# Side-chain swaps in a minibinder against YncA

The target is the L-amino acid N-acyltransferase YncA from *Ilumatobacter*.

Target sequence: MGWTIRAAVRDDADAIADVHIASWRAGYGHVIPESVLFADDFEPRRRAIWTEWRFGPAQRIIVSVDETDRVVGFATYGPERERARGNTGRGELYAFYFHPDTWGSGAAADLMSRVYERLGAEGFGEAVLWVLDDNPRARAFYERHGWSPTGIDADYDVHCELSVPEVEYRTILT

Starting binder sequence: SKEKEMLRKIKSKVEKSAREIKKELKELYKESGGKISKKVIIDLAWMVEFIAWKITQVLAELIEE

A model of the two together, with the target as the first chain:
């Protein structure tokens, strides 16, 4: 099974949205109610994120593409978002998703390696990410790939009555 | 440059303001006792976050030039 990793272009936006939506529906059903995941506005809002993406230098997005030129995964990364300055010393992995059909195939490992490479090339000495606390599959994946929990957690508000806990992970870039 | 530092301050202010408005929308919902529908609050919170995100993408591009 061969995957090509490349920078995303605007024409990838709908395919990225498809991966994003499918991953949430397949991966978060145990923490996010179906009434949220399948609400009439769920898919249009997720899709708008990507179709309105500016594909500029401030945020980076790469895709994993299979042999049929189908986008099967994506990652976006850049400077840690909680700081006003671009020189914080920390990068952030903003999103990392694969289509559920590819889970367990090894495709995610290659994309993660490229994320490390891209963040390092930008001069970050370390990077962080946030992952749902009740997502053991994703947490195990990150831990296998050099990320460790920092002990910092937060509530992620899905909507006004639904909060789910997230935990911070960190890796050192060399 | 001085211009880039001003842009970073504006970006930070947009990000902070969006978080504060979303927090206030959540409190408004709690205080309303059902007078304002949950859907309206969620729609407003989404619009605030989405608009702020679009603004910060423009600012980030200007900072990176």
């Amino acid at each position: 099974m061969g995957w090509t990793i490349r920078a995303a272009v605007r024409d990838d936006a709908d395919a990225i949205a498809d991966v994003h939506i499918a991953s949430w529906r397949a991966g978060y059903g145990h923490v996010i109610p179906e009434s949220v995941l399948f609400a009439d506005d769920f898919e249009p809002r997720r899709r708008a994120i990507w179709t309105e993406w500016r594909f500029g230098p401030a945020q980076r997005i790469i895709v994993s593409v299979d042999e049929t030129d189908r986008v099967v995964g994506f990652a976006t990364y850049g400077p840690e978002r909680e700081r006003a300055r671009g020189n914080t010393g920390r990068g952030e992995l903003y999103a990392f998703y694969f289509h559920p059909d590819t889970w367990g195939s090894g495709a995610a490992a290659d994309l993660m390696s490229r994320v490390y490479e891209r963040l390092g090339a930008e001069g970050f000495g370390e990077a962080v990410l946030w992952v749902l606390d009740d997502n053991p599959r994703a947490r195990a994946f990150y831990e296998r790939h050099g990320w460790s929990p920092t002990g910092i957690d937060a509530d992620y508000d899905v909507h006004c009555e639904l909060s789910v806990p997230e935990v911070e992970y960190r890796t050192i870039l060399t | 440059s001085k211009e880039k530092e001003m842009l970073r301050k504006i970006k930070s202010k947009v990000e902070k303001s969006a978080r504060e408005i979303k927090k206030e929308l959540k409190e408004l919902y709690k205080e309303s006792g059902g007078k304002i529908s949950k859907k309206v609050i969620i729609d407003l919170a989404w619009m605030v976050e989405f608009i702020a995100w679009k603004i910060t993408q423009v600012l980030a591009e200007l900072i990176e030039e």

All structures and binding effects described here are predicted by computation rather than measured in a laboratory.

## Binder helix 2 and the target loops

The first variant makes the swap Q57Y in binder helix 2, where the glutamine rests against target R54. It ranks lower than the start. The complex cannot be modelled with confidence, so no contacts are available to explain the drop.

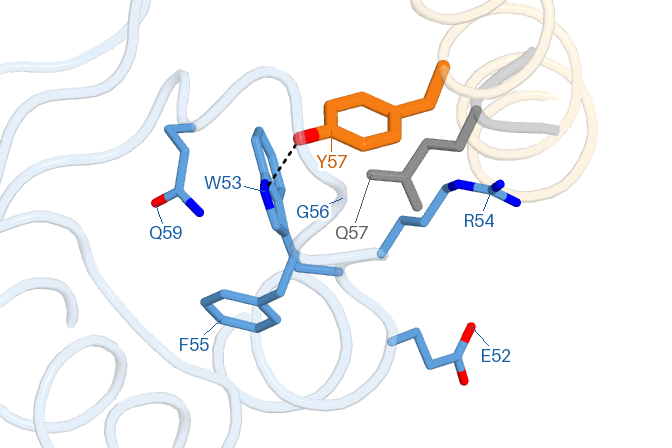
Q57Y near target W53, R54 and Q59, with the old side chain in gray, the new one in orange and target residues in blue. These views use one predicted model apiece and draw its polar contacts as dashes; some don't hold up in repeat predictions, and the text doesn't count them.

A60I enlarges a helix 2 alanine that has no lasting contact with the target. This swap is predicted to destabilize the complex greatly. The binder's placement is again uncertain, so a lack of room for the branched side chain is only a possibility.

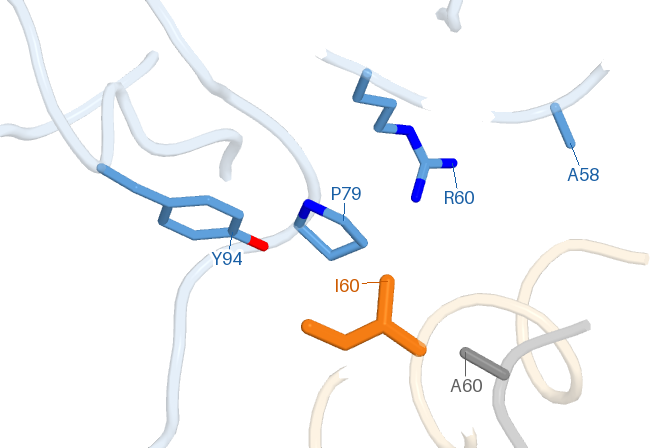
A60I, with target A58, R60, P79 and Y94.

A45E changes another helix 2 alanine without a steady partner. The variant ranks far higher and becomes the running best. E45 lies against target H159 and C160 and hydrogen-bonds to the C160 backbone, probably anchoring a loop that alanine cannot reach. In helix 1, binder E15 and R19 also gain hydrogen bonds to the target backbone at E82 and R83.

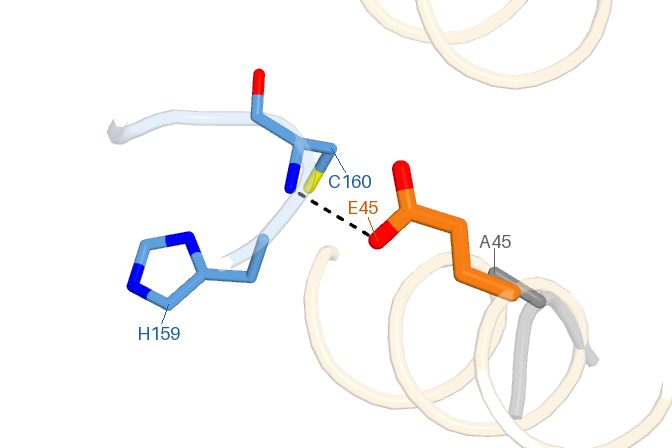
A45E beside target H159 and C160.

## Around target H159, C160 and E161

Y29F removes the hydroxyl from a helix 1 tyrosine that touches target C160 and E161 and hydrogen-bonds to the latter. It ranks lower than the running best. Phenylalanine keeps the packing but loses the bond, suggesting that the hydroxyl matters. The backbone bonds to target E82 and R83 also disappear.

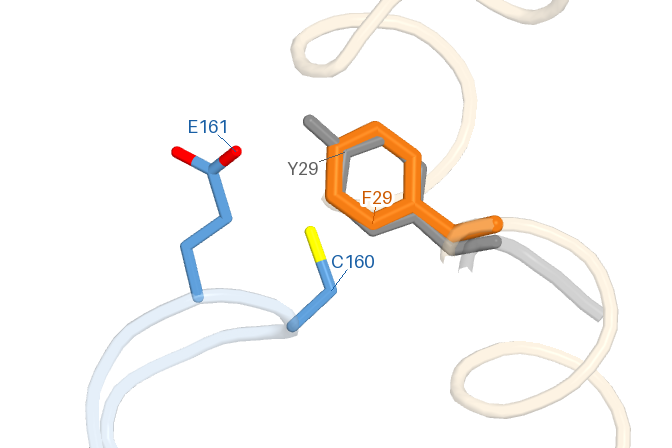
Y29F beside target C160 and E161.

The next variant replaces the same tyrosine, Y29R, and adds R19I at a helix 1 arginine that pairs with target E82 and contacts R83. Together they are predicted to destabilize the complex. I19 has no steady partner, and R29 only grazes target C160 and E161 despite a charge that complements the glutamate. Either loss could be responsible.

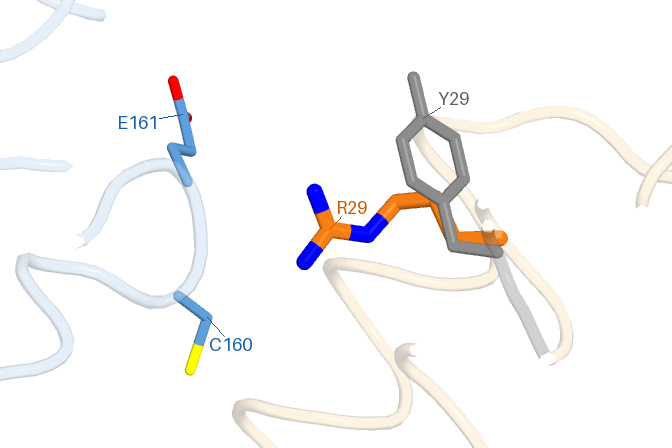
Y29R, with target C160 and E161.

I42V and D43I alter neighbors in helix 2. Binder I42 touches target H159, while D43 forms a salt bridge with target R45 near the like-charged target D41. This variant ranks far lower. V42 still meets H159, but I43 hardly reaches R45, and binder E45 loses its H159 contact. The missing bridge may outweigh any relief of repulsion, though neither swap is tested alone.

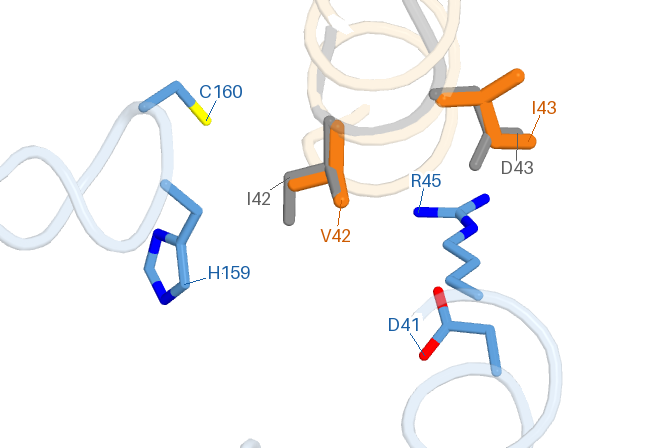
I42V and D43I among target D41, R45, H159 and C160.

## The flanks of the interface

E61D shortens a glutamate late in helix 2 that bridges to target R54 and touches A58. The swap is predicted to stabilize the complex and joins A45E in the running best. D61 keeps the salt bridge, sits against target G56 and P57, and hydrogen-bonds to the A58 backbone. The shorter acid seems to fit this loop more closely.

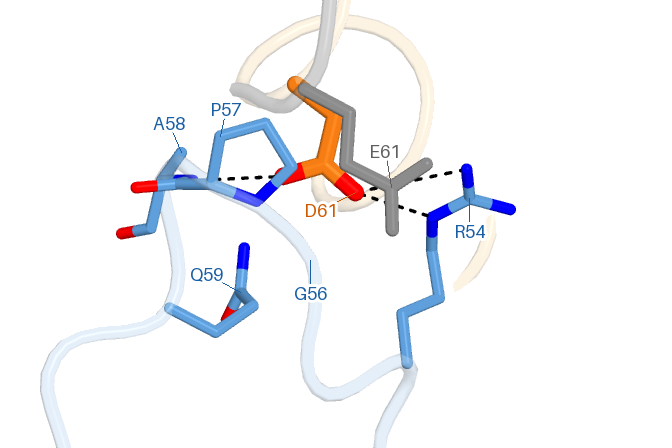
E61D at the target loop containing R54, G56, P57 and A58.

D61I puts a hydrophobic side chain in place of that aspartate, with its bonds to target R54 and A58. The result ranks lower. Isoleucine touches only R54 and can form neither bond, which supports a preference for a carboxylate here.

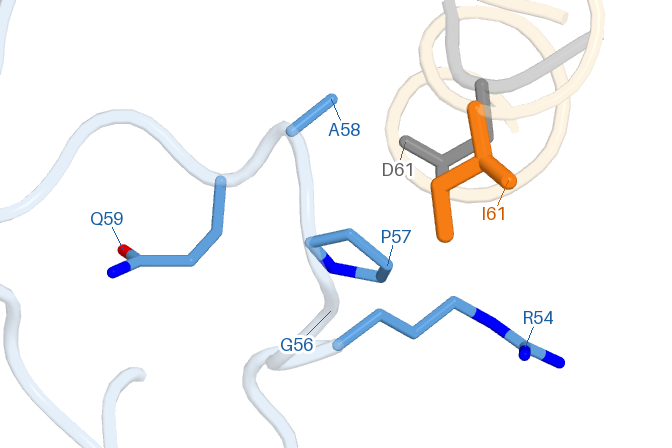
D61I, with target R54, G56, P57 and A58.

E45V and E64M remove two helix 2 acids, the first bonded to the target C160 backbone, the second touching target P57 and A58 and bridging to R60. The pair is predicted to destabilize the complex. V45 makes no lasting contact, while M64 keeps the packing without the bridge. The lost backbone bond is a plausible cause, but this variant cannot separate the swaps.

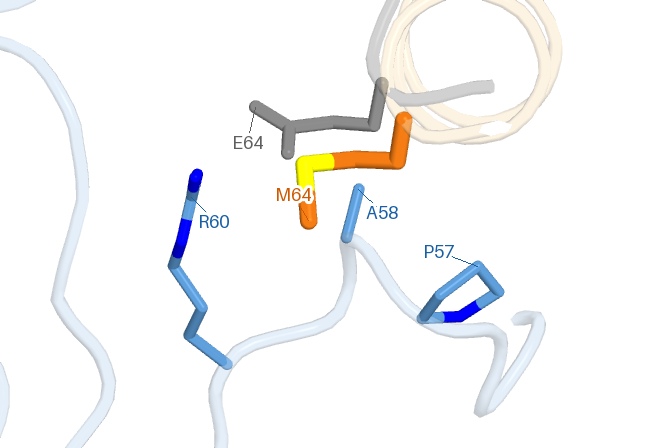
E64M near target P57, A58 and R60.

I42L moves the branch point of the binder side chain that rests on target H159. It ranks lower. Leucine still touches H159, but binder E45 loses its packing and hydrogen bond with target C160. The shape of isoleucine may help keep that nearby contact in place.

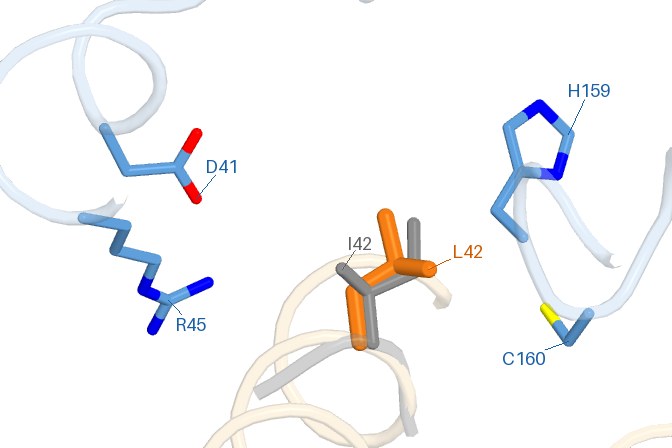
I42L, with target D41, R45, H159 and C160.

In helix 1, E15D shortens an acid that sits close to the like-charged target E82. The ranking is essentially unchanged, and the running best keeps E15. D15 has no steady target contact, so any repulsion it relieves is probably minor.

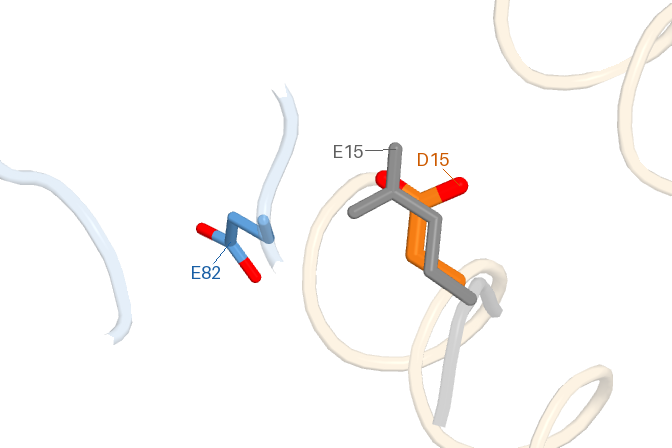
E15D and target E82.

E64Y replaces the binder glutamate that touches target P57 and A58 and pairs with R60. This variant ranks about level with the running best and is not carried forward. Tyrosine keeps the packing and gives up the salt bridge. That bridge therefore looks dispensable, which points indirectly to E45V as the costly half of the earlier pair.

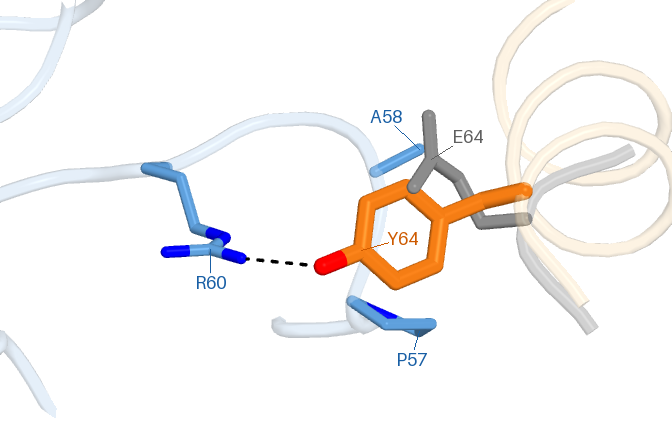
E64Y beside target P57, A58 and R60.

## The middle and start of binder helix 2

I51N and W53M change the middle of helix 2. Binder I51 has no steady target contact, whereas binder W53 lies against target I49, E52 and W53. The variant ranks higher, and both swaps enter the running best. N51 still lacks a partner, while M53 touches target I49 and W53. Binder W46 gains contact with target I49 and binder Q57 with target W53, although the bridge from binder K54 to target E52 is lost. Flexible methionine may let its neighbors settle closer, but neither swap can be credited alone.

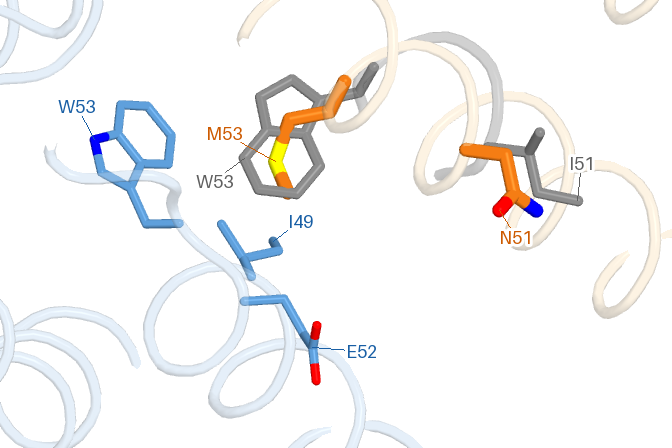
Binder swaps W53M and I51N, with target I49, E52 and W53.

I42K places a charge where isoleucine meets target H159, and M53W restores tryptophan where methionine meets target I49 and W53. The predicted destabilization is large. K42 still touches H159 and the tryptophan regains target E52, but packing is lost between binder W46 and target I49, and between binder D61 and target R54. Lysine may be poorly suited to a packing site, and the bulkier ring may add to the cost.

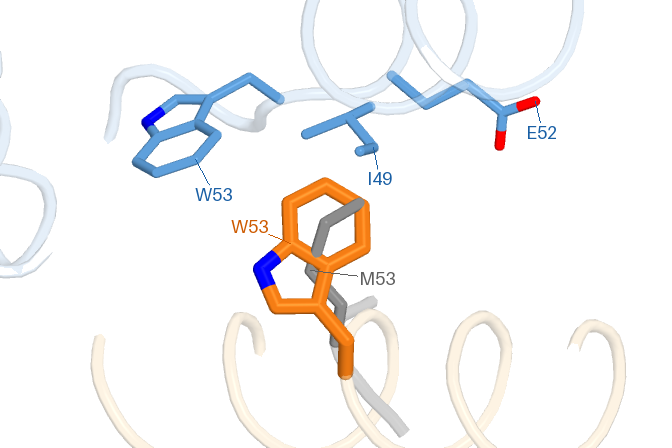
Binder M53W beside target I49, E52 and W53.

I41Y introduces an aromatic ring at a helix 2 position that touches target C160. The variant ranks lower. Tyrosine keeps that contact and none is lost elsewhere, so the contacts do not explain the result.

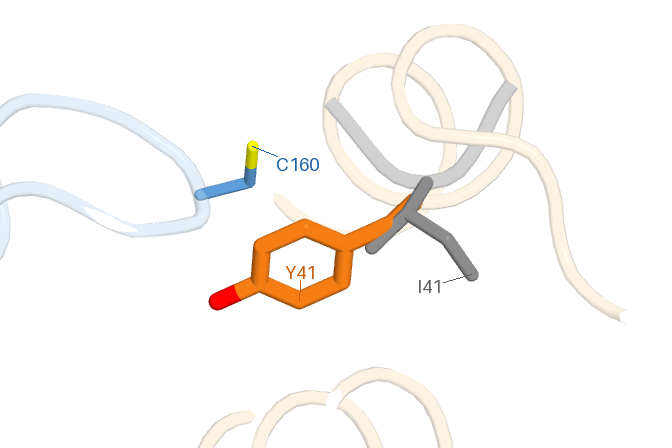
I41Y and target C160.

E45S shortens the binder side chain that engages target H159 and C160, while M53W replaces the methionine against target I49 and W53. This combination is predicted to destabilize the complex. Serine has no lasting target contact, probably because it is too short. The tryptophan again reaches target E52, and binder D61 again loses its packing against target R54. Either swap may contribute.

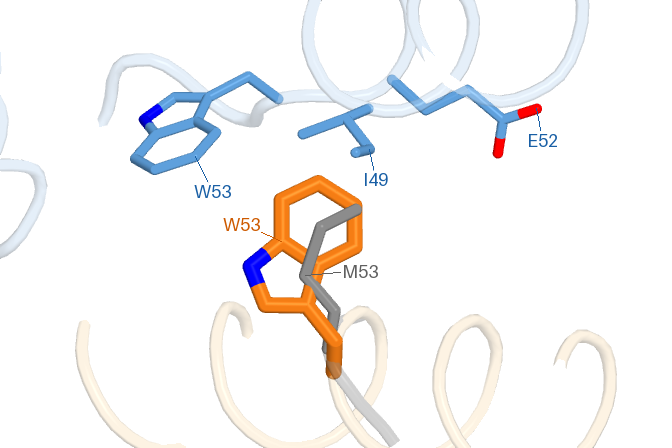
Binder M53W, with target I49, E52 and W53.

## The whole interface

The best design overall carries A45E, I51N, W53M and E61D. It ranks far higher than the start, and its interface is predicted with confidence.

Final binder sequence: SKEKEMLRKIKSKVEKSAREIKKELKELYKESGGKISKKVIIDLEWMVEFNAMKITQVLADLIEE

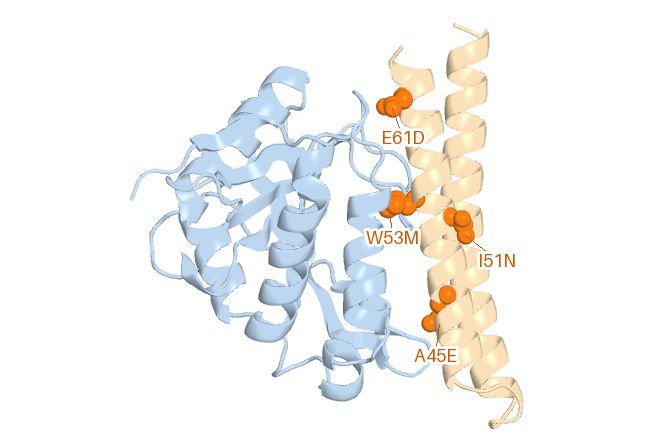
The final complex, with the target in pale blue, the binder in pale orange and side chains that differ from the start as orange spheres.

The predictions favor a binder that holds two target loops with acids of suitable length: glutamate at 45 for the C160 backbone, and aspartate at 61 for R54 and the A58 backbone. Near the first loop, they favor binder Y29, whose hydroxyl bonds to target E161, and binder I42 against target H159. Between the loops, binder W46, F50 and M53 form a hydrophobic face, and binder D43 pairs with target R45. Support for M53, N51 and D43 comes only from paired swaps, and W46 and F50 are never varied.

Binder positions 15 and 64 tolerate the single swaps tried. The predictions disfavor tyrosine in place of I41 or Q57, isoleucine at 60 or 61, leucine at 42, and variants that give up the polar contacts of Y29, D43 or E45.